The target is a dodecin family protein from Pseudonocardia.

Target sequence: MEHAGCVVTEVVGTSDESVEAAIRDGMNRAGHALEWFEVTGVRSTVLGSTERFRVGLRVGLRAHAA

Starting minibinder sequence: SALIDLKIYIATSISNELKKMKKGSEKTVKLKRPGDPEVTLRISLDKDGNVTTIITINGKERTLTGRVYEESPDELYYEFYVDFLSNDDDN

This is the structural model for those sequences.
């Protein structure tokens, strides 16, 4: 009930640079109607010297931009 | 927005600290960026991998919960909820 007027969905952001970049990637995938987001999970995988990030986001999208 | 940037920074900081923490420990971190309010994170990781983070911003506390899950020595993931509602909420 907290986010009336929003469609709630889930997206995944990824990056091989940082958690921040992965979050921003997920926000970009959610699009311009983004009203709010919450981080639901962060996955970090390190193989040798390479670190990869996957971030789960729960997002609230405005059904129609006012 | 400044709020969105701060949420991202807090979420990123919690994740980075959890990567370094031993189960059964607690850590306090202060985040100080120019132009941002000071944020204090009290991160507690219990022996079962449950996470409690108390976030203090301008004297207001908010508690987040989550879990750390270890798949292998080179793969960790963290489940936690960082629920910052948009500007019309009641933080």
């Amino acid at each position: 009930m907290e986010h009336a007027g929003c469609v709630v969905t889930e997206v995944v952001g990824t990056s091989d640079e940082s958690v921040e970049a992965a979050i921003r990637d997920g926000m970009n995938r959610a699009g311009h109607a983004l009203e709010w987001f919450e981080v639901t999970g962060v996955r970090s995988t390190v193989l040798g010297s390479t670190e990869r990030f996957r971030v789960g986001l729960r997002v609230g999208l405005r059904a129609h931009a006012a | 927005s400044a709020l969105i940037d701060l949420k991202i920074y807090i979420a990123t900081s919690i994740s980075n600290e959890l990567k370094k923490m031993k189960k059964g420990s607690e850590k306090t971190v202060k985040l100080k960026r120019p132009g941002d309010p000071e944020v204090t994170l009290r991160i507690s990781l219990d022996k079962d991998g449950n996470v409690t983070t108390i976030i203090t911003i301008n004297g207001k506390e908010r508690t987040l919960t989550g879990r750390v899950y270890e798949e292998s020595p080179d793969e960790l993931y963290y489940e936690f909820y960082v629920d910052f509602l948009s500007n019309d909420d009641d933080n």

Every structure and outcome here is computed, and none has been confirmed by experiment.

Is phenylalanine in place of the binder's Ile4 an upgrade over the starting design?

Prediction: Yes, a large upgrade. On the binder's first helix, isoleucine rests against the target's Met27 and Phe37. Phenylalanine keeps both and also reaches Leu34, Glu35 and Trp36, so its ring probably covers this largely hydrophobic patch more fully. This variant becomes the baseline.

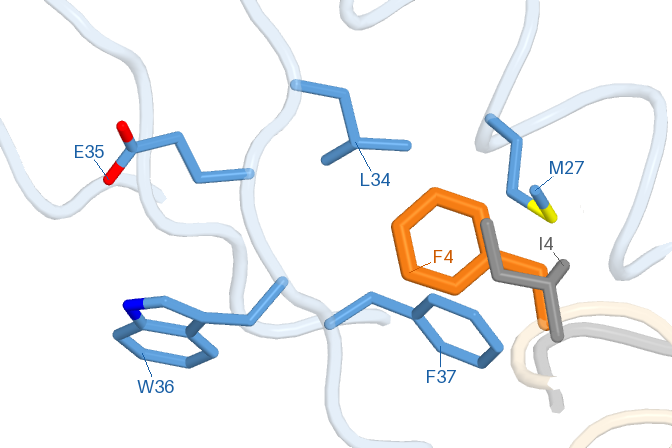
Phenylalanine (orange) in place of Ile4 (gray), with target residues Met27, Leu34, Glu35, Trp36 and Phe37 in blue. In every panel, a dashed line is a polar contact in that particular model; the description keeps to bonds found in a majority of the models.

Is the variant with valine in place of Phe80 worse at binding than the baseline?

Prediction: No, their modelled binding is comparable. On the binder's fifth strand, valine gives up the ring's packing against the target's Val39 and Val42 but keeps the backbone hydrogen bond to Thr40. Strand pairing may matter more here than side-chain bulk. Phe80 stays.

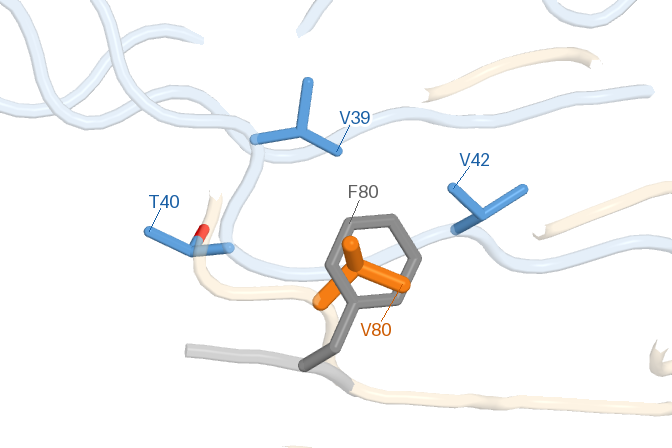
Valine in place of Phe80, with the target's Val39, Thr40 and Val42.

With glutamine in place of Ile8 and aspartate in place of Tyr81, would you call the binder stronger or weaker?

Prediction: Much weaker, as computed. From the binder's helix, Ile8 lies against the target's Glu20, Ile23, Arg24, Met27 and Phe37. Glutamine hydrogen-bonds to the Glu20 backbone but packs only against Glu20 and Ile23, and the salt bridge from binder Asp5 to target Arg24 disappears. Binder position 81, on the fifth strand, has no steady target contact before or after. Lost hydrophobic packing is a plausible cause, though the mutations are not tested separately. Neither is kept.

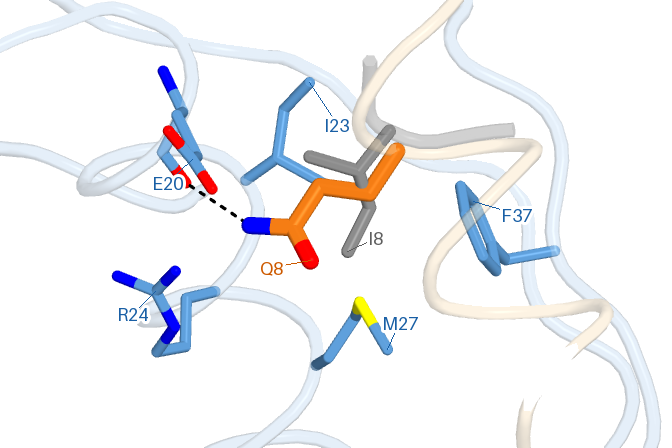
Glutamine in place of Ile8, with the target's Glu20, Ile23, Arg24, Met27 and Phe37.

Does glutamine in place of Glu71 leave the target bound more firmly than the baseline does?

Prediction: No, the expected hold is about as firm. Removing this charge from the binder's fourth strand ends a salt bridge with the target's Arg43, which suggests that the pair contributes little. The baseline stands.

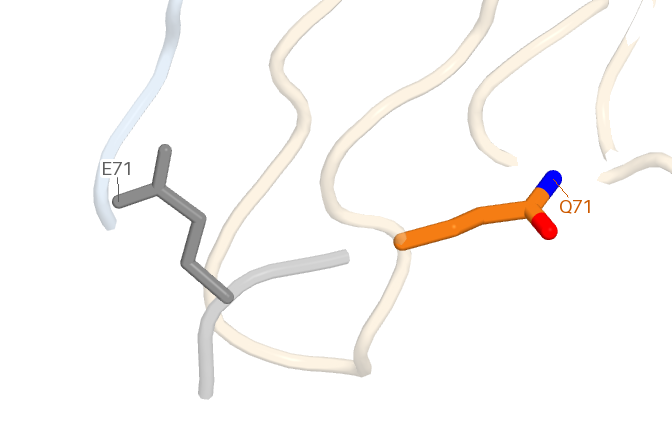
Glutamine in place of Glu71, with the old binder laid onto the new pose and no target residue near enough to draw.

Is asparagine in place of Asp74 an upgrade over the baseline?

Prediction: No, it is a sideways move. Either residue in this binder loop hydrogen-bonds to the target's Val46 backbone to backbone, an interaction that should not need a charged side chain. Asp74 remains.

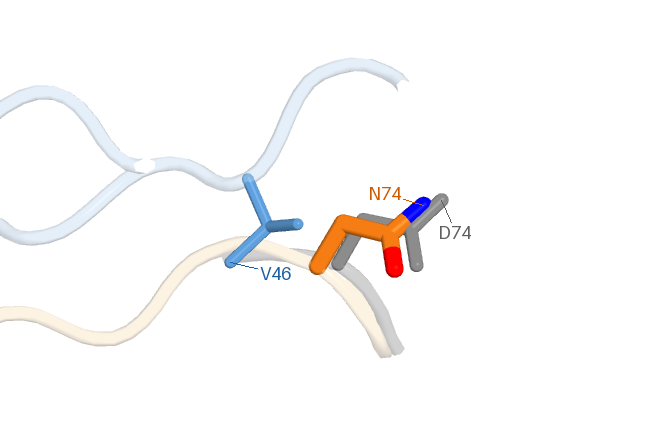
Asparagine in place of Asp74, with the target's Val46.

Does the variant with serine in place of Lys7 bind worse than the baseline?

Prediction: Yes, its computed binding is far worse. From the binder's helix, lysine both lies against the target's Phe37 and hydrogen-bonds to its backbone. Serine still touches Phe37 but loses the bond, probably because it is too short to reach. Lys7 stays.

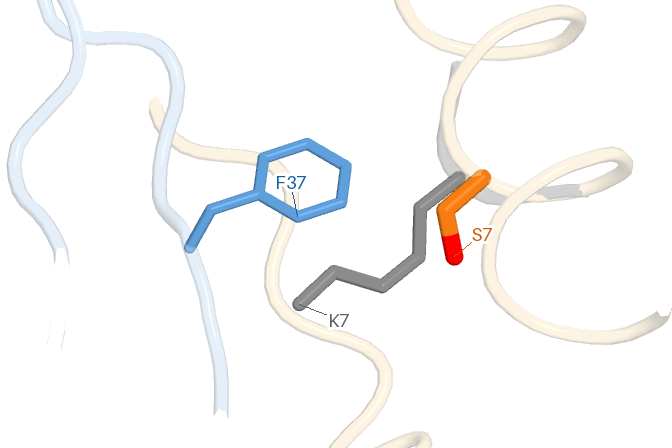
Serine in place of Lys7, with the target's Phe37.

Would isoleucine in place of Thr12, together with valine in place of Phe80, make a stronger or weaker binder?

Prediction: Weaker, as modelled. The binder's helix residue 12 shifts its contact from the target's Val19 to Glu20. Binder Val80 now only grazes the target's Val39, Thr40 and Gly41, without the backbone bond to Thr40. Since Val80 alone makes little difference, suspicion falls on the bulkier Ile12 or on the combination. Both are dropped.

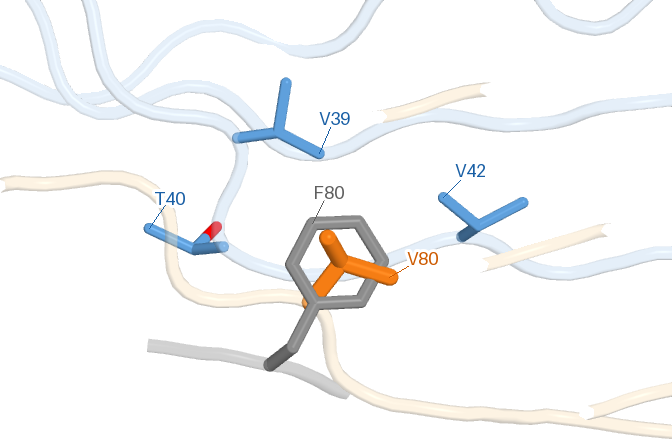
Valine in place of Phe80 in the double variant, with the target's Val39, Thr40 and Val42.

What do you think: is the target held more firmly with methionine in place of Leu76?

Prediction: No, the modelled grip is much the same. This residue on the binder's fifth strand pairs with the target's Ser44 through the backbone, as methionine also does. The baseline keeps leucine.

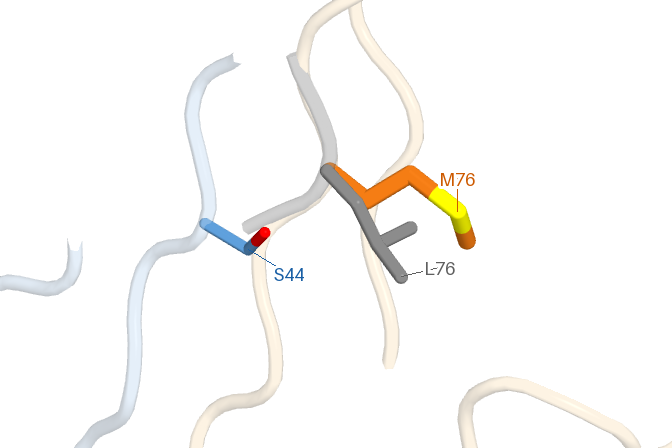
Methionine in place of Leu76, with the target's Ser44.

Does tryptophan in place of Ile8 count as an upgrade?

Prediction: No, it is a large downgrade. Isoleucine nestles between the target's helix, at Glu20, Ile23, Arg24 and Met27, and its Phe37. The tryptophan variant cannot be placed reliably on the target, so its contacts are unknown. The indole may be too large for the space, but that is only an inference. Ile8 stays.

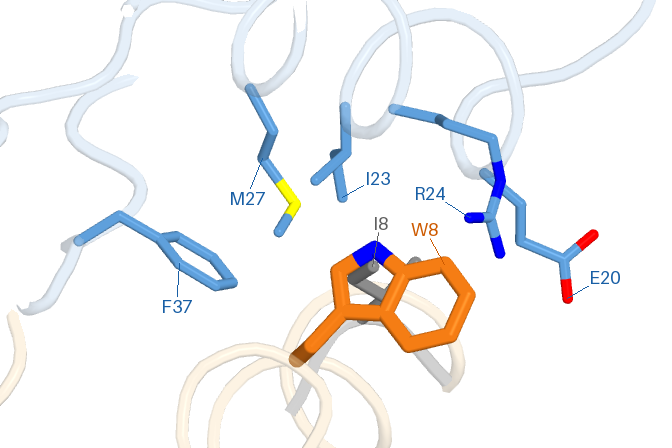
Tryptophan in place of Ile8, with the target's Glu20, Ile23, Arg24, Met27 and Phe37.

Is the variant with valine in place of Ser15 worse at binding than the baseline?

Prediction: No, it is expected to bind better. Both side chains reach from the binder's helix to the target's Val19 and Val42, and a nonpolar group likely suits those neighbours better than a hydroxyl does. Elsewhere, binder Asp74, Glu75 and Tyr77 gain packing against target Val46, Arg43 and Gly41 respectively, while binder Phe80 loses touch with Val42. Val15 joins Phe4 in the baseline.

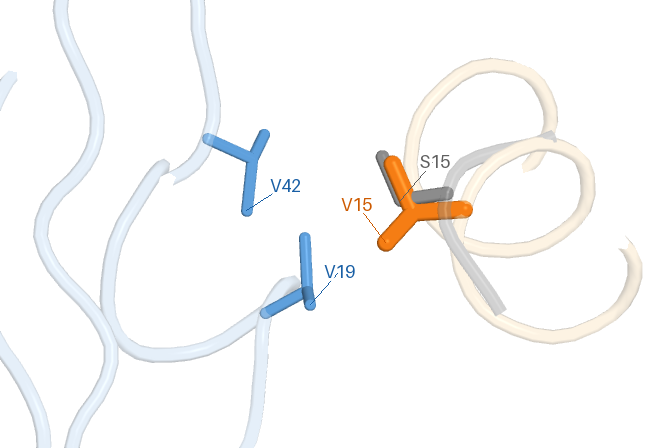
Valine in place of Ser15, with the target's Val19 and Val42.

With phenylalanine in place of Tyr77, would you call the result stronger or weaker?

Prediction: Weaker in computed binding. Either ring on the binder's fifth strand lies over the target's Gly41, Val42 and Arg43. Binder Thr12 loses contact with target Glu20, but the contacts do not explain why removing the hydroxyl matters. Tyr77 is retained.

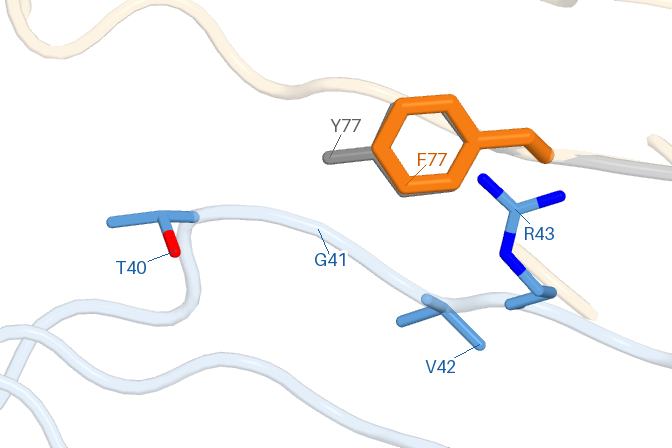
Phenylalanine in place of Tyr77, with the target's Thr40, Gly41, Val42 and Arg43.

Would you expect arginine in place of Lys7 to hold the target more firmly?

Prediction: No, less firmly, as modelled. Arginine preserves the hydrogen bond to the target's Phe37 backbone, but loses the packing against Phe37 and the salt bridge to target Glu38 that lysine makes in this baseline. Binder Thr12 also parts from target Glu20. Positive charge alone seems insufficient, and lysine's slimmer tip may fit better. Lys7 stays.

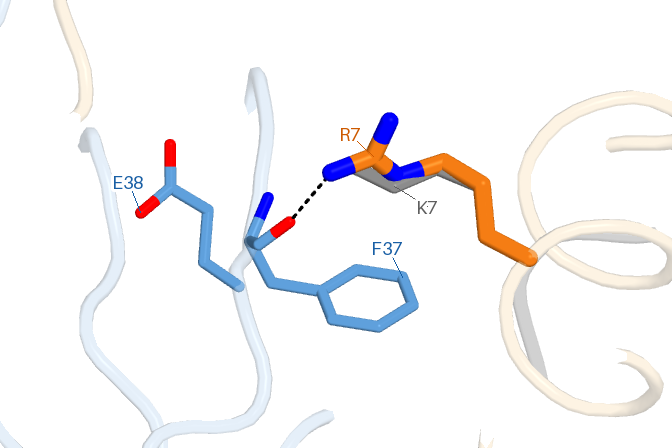
Arginine in place of Lys7, with the target's Phe37 and Glu38.

Are isoleucine in place of Ala11 and glycine in place of Val82 together an upgrade?

Prediction: Yes, they are an upgrade. On the binder's helix, alanine touches only the target's Val39, whereas isoleucine also reaches Ile23. The binder's loop residue 82 goes from brushing target Thr40 to brushing Glu38 and Val39, and binder Thr12 and Phe80 lose some packing. Filling the space between the target's helix and strand could explain the gain, but neither mutation is tested alone. Both enter the baseline.

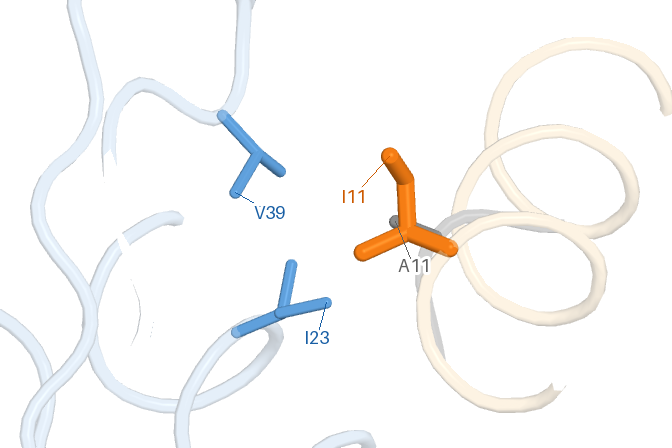
Isoleucine in place of Ala11, with the target's Ile23 and Val39.

Is binding worse with arginine in place of Lys19 and proline in place of Asp74?

Prediction: Yes, it is computed to be worse. Arginine on the binder's helix keeps the salt bridge to the target's Glu51, and proline in the loop keeps both the backbone bond and the packing with target Val46. These unchanged contacts neither explain the loss nor show which mutation causes it. Neither is carried forward.

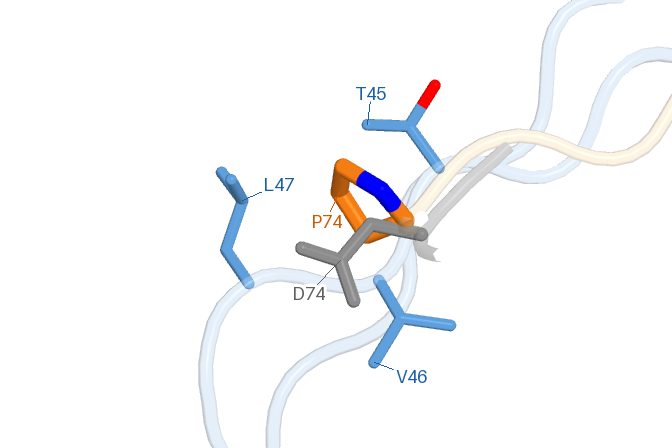
Proline in place of Asp74, with the target's Thr45, Val46 and Leu47.

Does tyrosine in place of Gly82 give a stronger or weaker binder?

Prediction: Neither, as expected binding is comparable. Where glycine skims the target's Glu38 and Val39, tyrosine settles against both and hydrogen-bonds to the Val39 backbone. The binder's neighbouring Asp83 loses its contact with Glu38, so gains and losses may cancel. Gly82 stays.

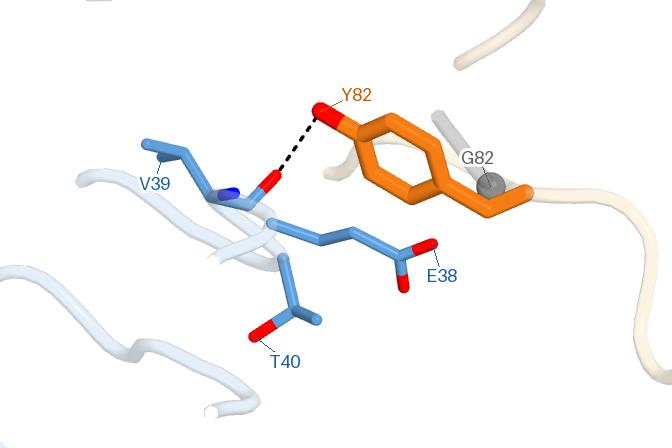
Tyrosine in place of Gly82, with the target's Glu38, Val39 and Thr40.

In your view, does asparagine in place of Glu75 leave the target more firmly bound?

Prediction: No, the computed hold is about equal. On the binder's fifth strand, glutamate rests against the target's Arg43 and forms a salt bridge with it. Asparagine instead hydrogen-bonds to Arg43 and Thr45, apparently an even trade of polar interactions. The baseline is unchanged.

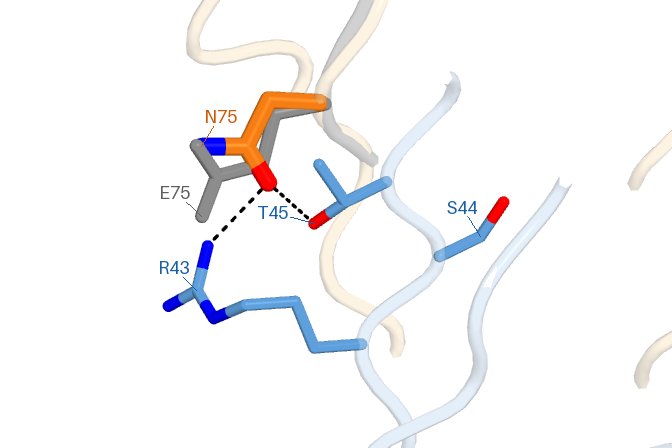
Asparagine in place of Glu75, with the target's Arg43, Ser44 and Thr45.

Is valine in place of Thr12, along with valine in place of Asp83, an upgrade?

Prediction: No, the move is sideways. Binder Val12 still meets the target's Val19 and swaps threonine's hydrogen bond to the Glu20 backbone for packing. In the binder's loop, Val83 still touches target Glu38, shedding a like-charge pairing but also a hydrogen bond. Binder Lys7 gains a salt bridge to Glu38, while binder Ile11 loses target Ile23. These changes may offset one another, and neither mutation is adopted.

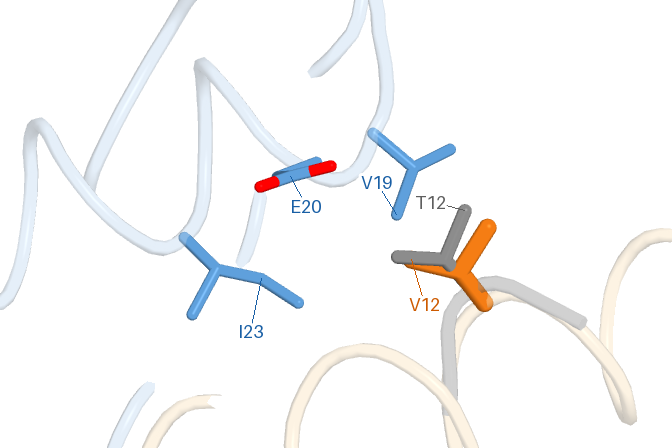
Valine in place of Thr12, with the target's Val19, Glu20 and Ile23.

Is the variant with lysine in place of Gly82 worse at binding than the baseline?

Prediction: No, the two are comparable in modelled binding. Despite its opposite charge, lysine only grazes the target's Glu38 and forms no salt bridge. Together with the tyrosine result, this suggests a tolerant loop position. Gly82 remains.

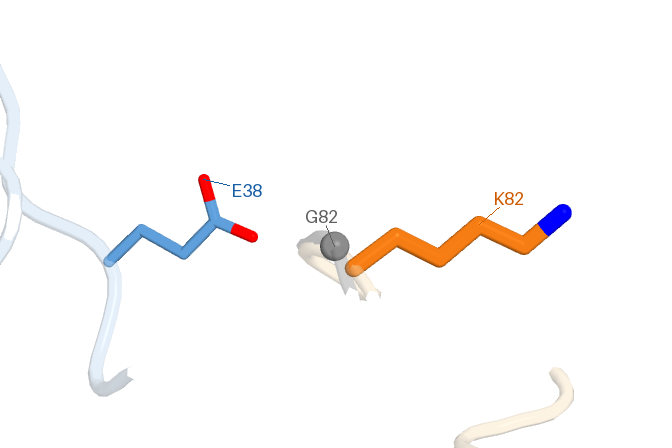
Lysine in place of Gly82, with the target's Glu38.

The best design overall carries Phe4, Ile11, Val15 and Gly82. It is predicted to bind far better than the starting design, and its interface is modelled with confidence.

Final sequence: SALFDLKIYIITSIVNELKKMKKGSEKTVKLKRPGDPEVTLRISLDKDGNVTTIITINGKERTLTGRVYEESPDELYYEFYGDFLSNDDDN

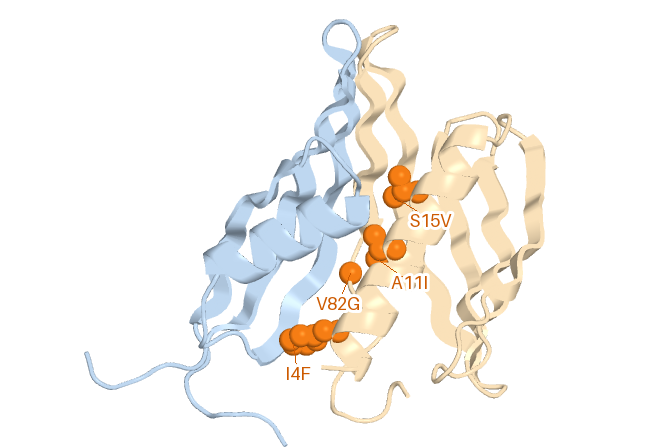
The final complex, with the target in pale blue, the binder in pale orange and side chains that differ from the start as orange spheres.

What, then, does this target want from a binder? The predictions favor a helix with a well-fitted hydrophobic face. That means an aromatic ring at binder position 4 against the target's Met27, Leu34, Trp36 and Phe37, isoleucine at 8 between the target's helix and Phe37, and valine at 15 against its Val19 and Val42. Isoleucine at 11, reaching the target's Ile23 and Val39, is favored in company with glycine at 82. Binder position 7 does best with lysine, while the binder's Asp5 and Lys19 supply salt bridges to target Arg24 and Glu51.

Beside the helix, the predictions favor backbone pairing between binder residues 74 to 80 and the target's strand from Thr40 to Val46, with tyrosine at binder position 77. Binder positions 71, 74, 75, 76, 80 and 82 tolerate the single mutations tried, without gain. The changes to avoid in the binder are tryptophan at 8, serine or arginine at 7, and phenylalanine at 77, along with the pairs Gln8 with Asp81, Ile12 with Val80, and Arg19 with Pro74.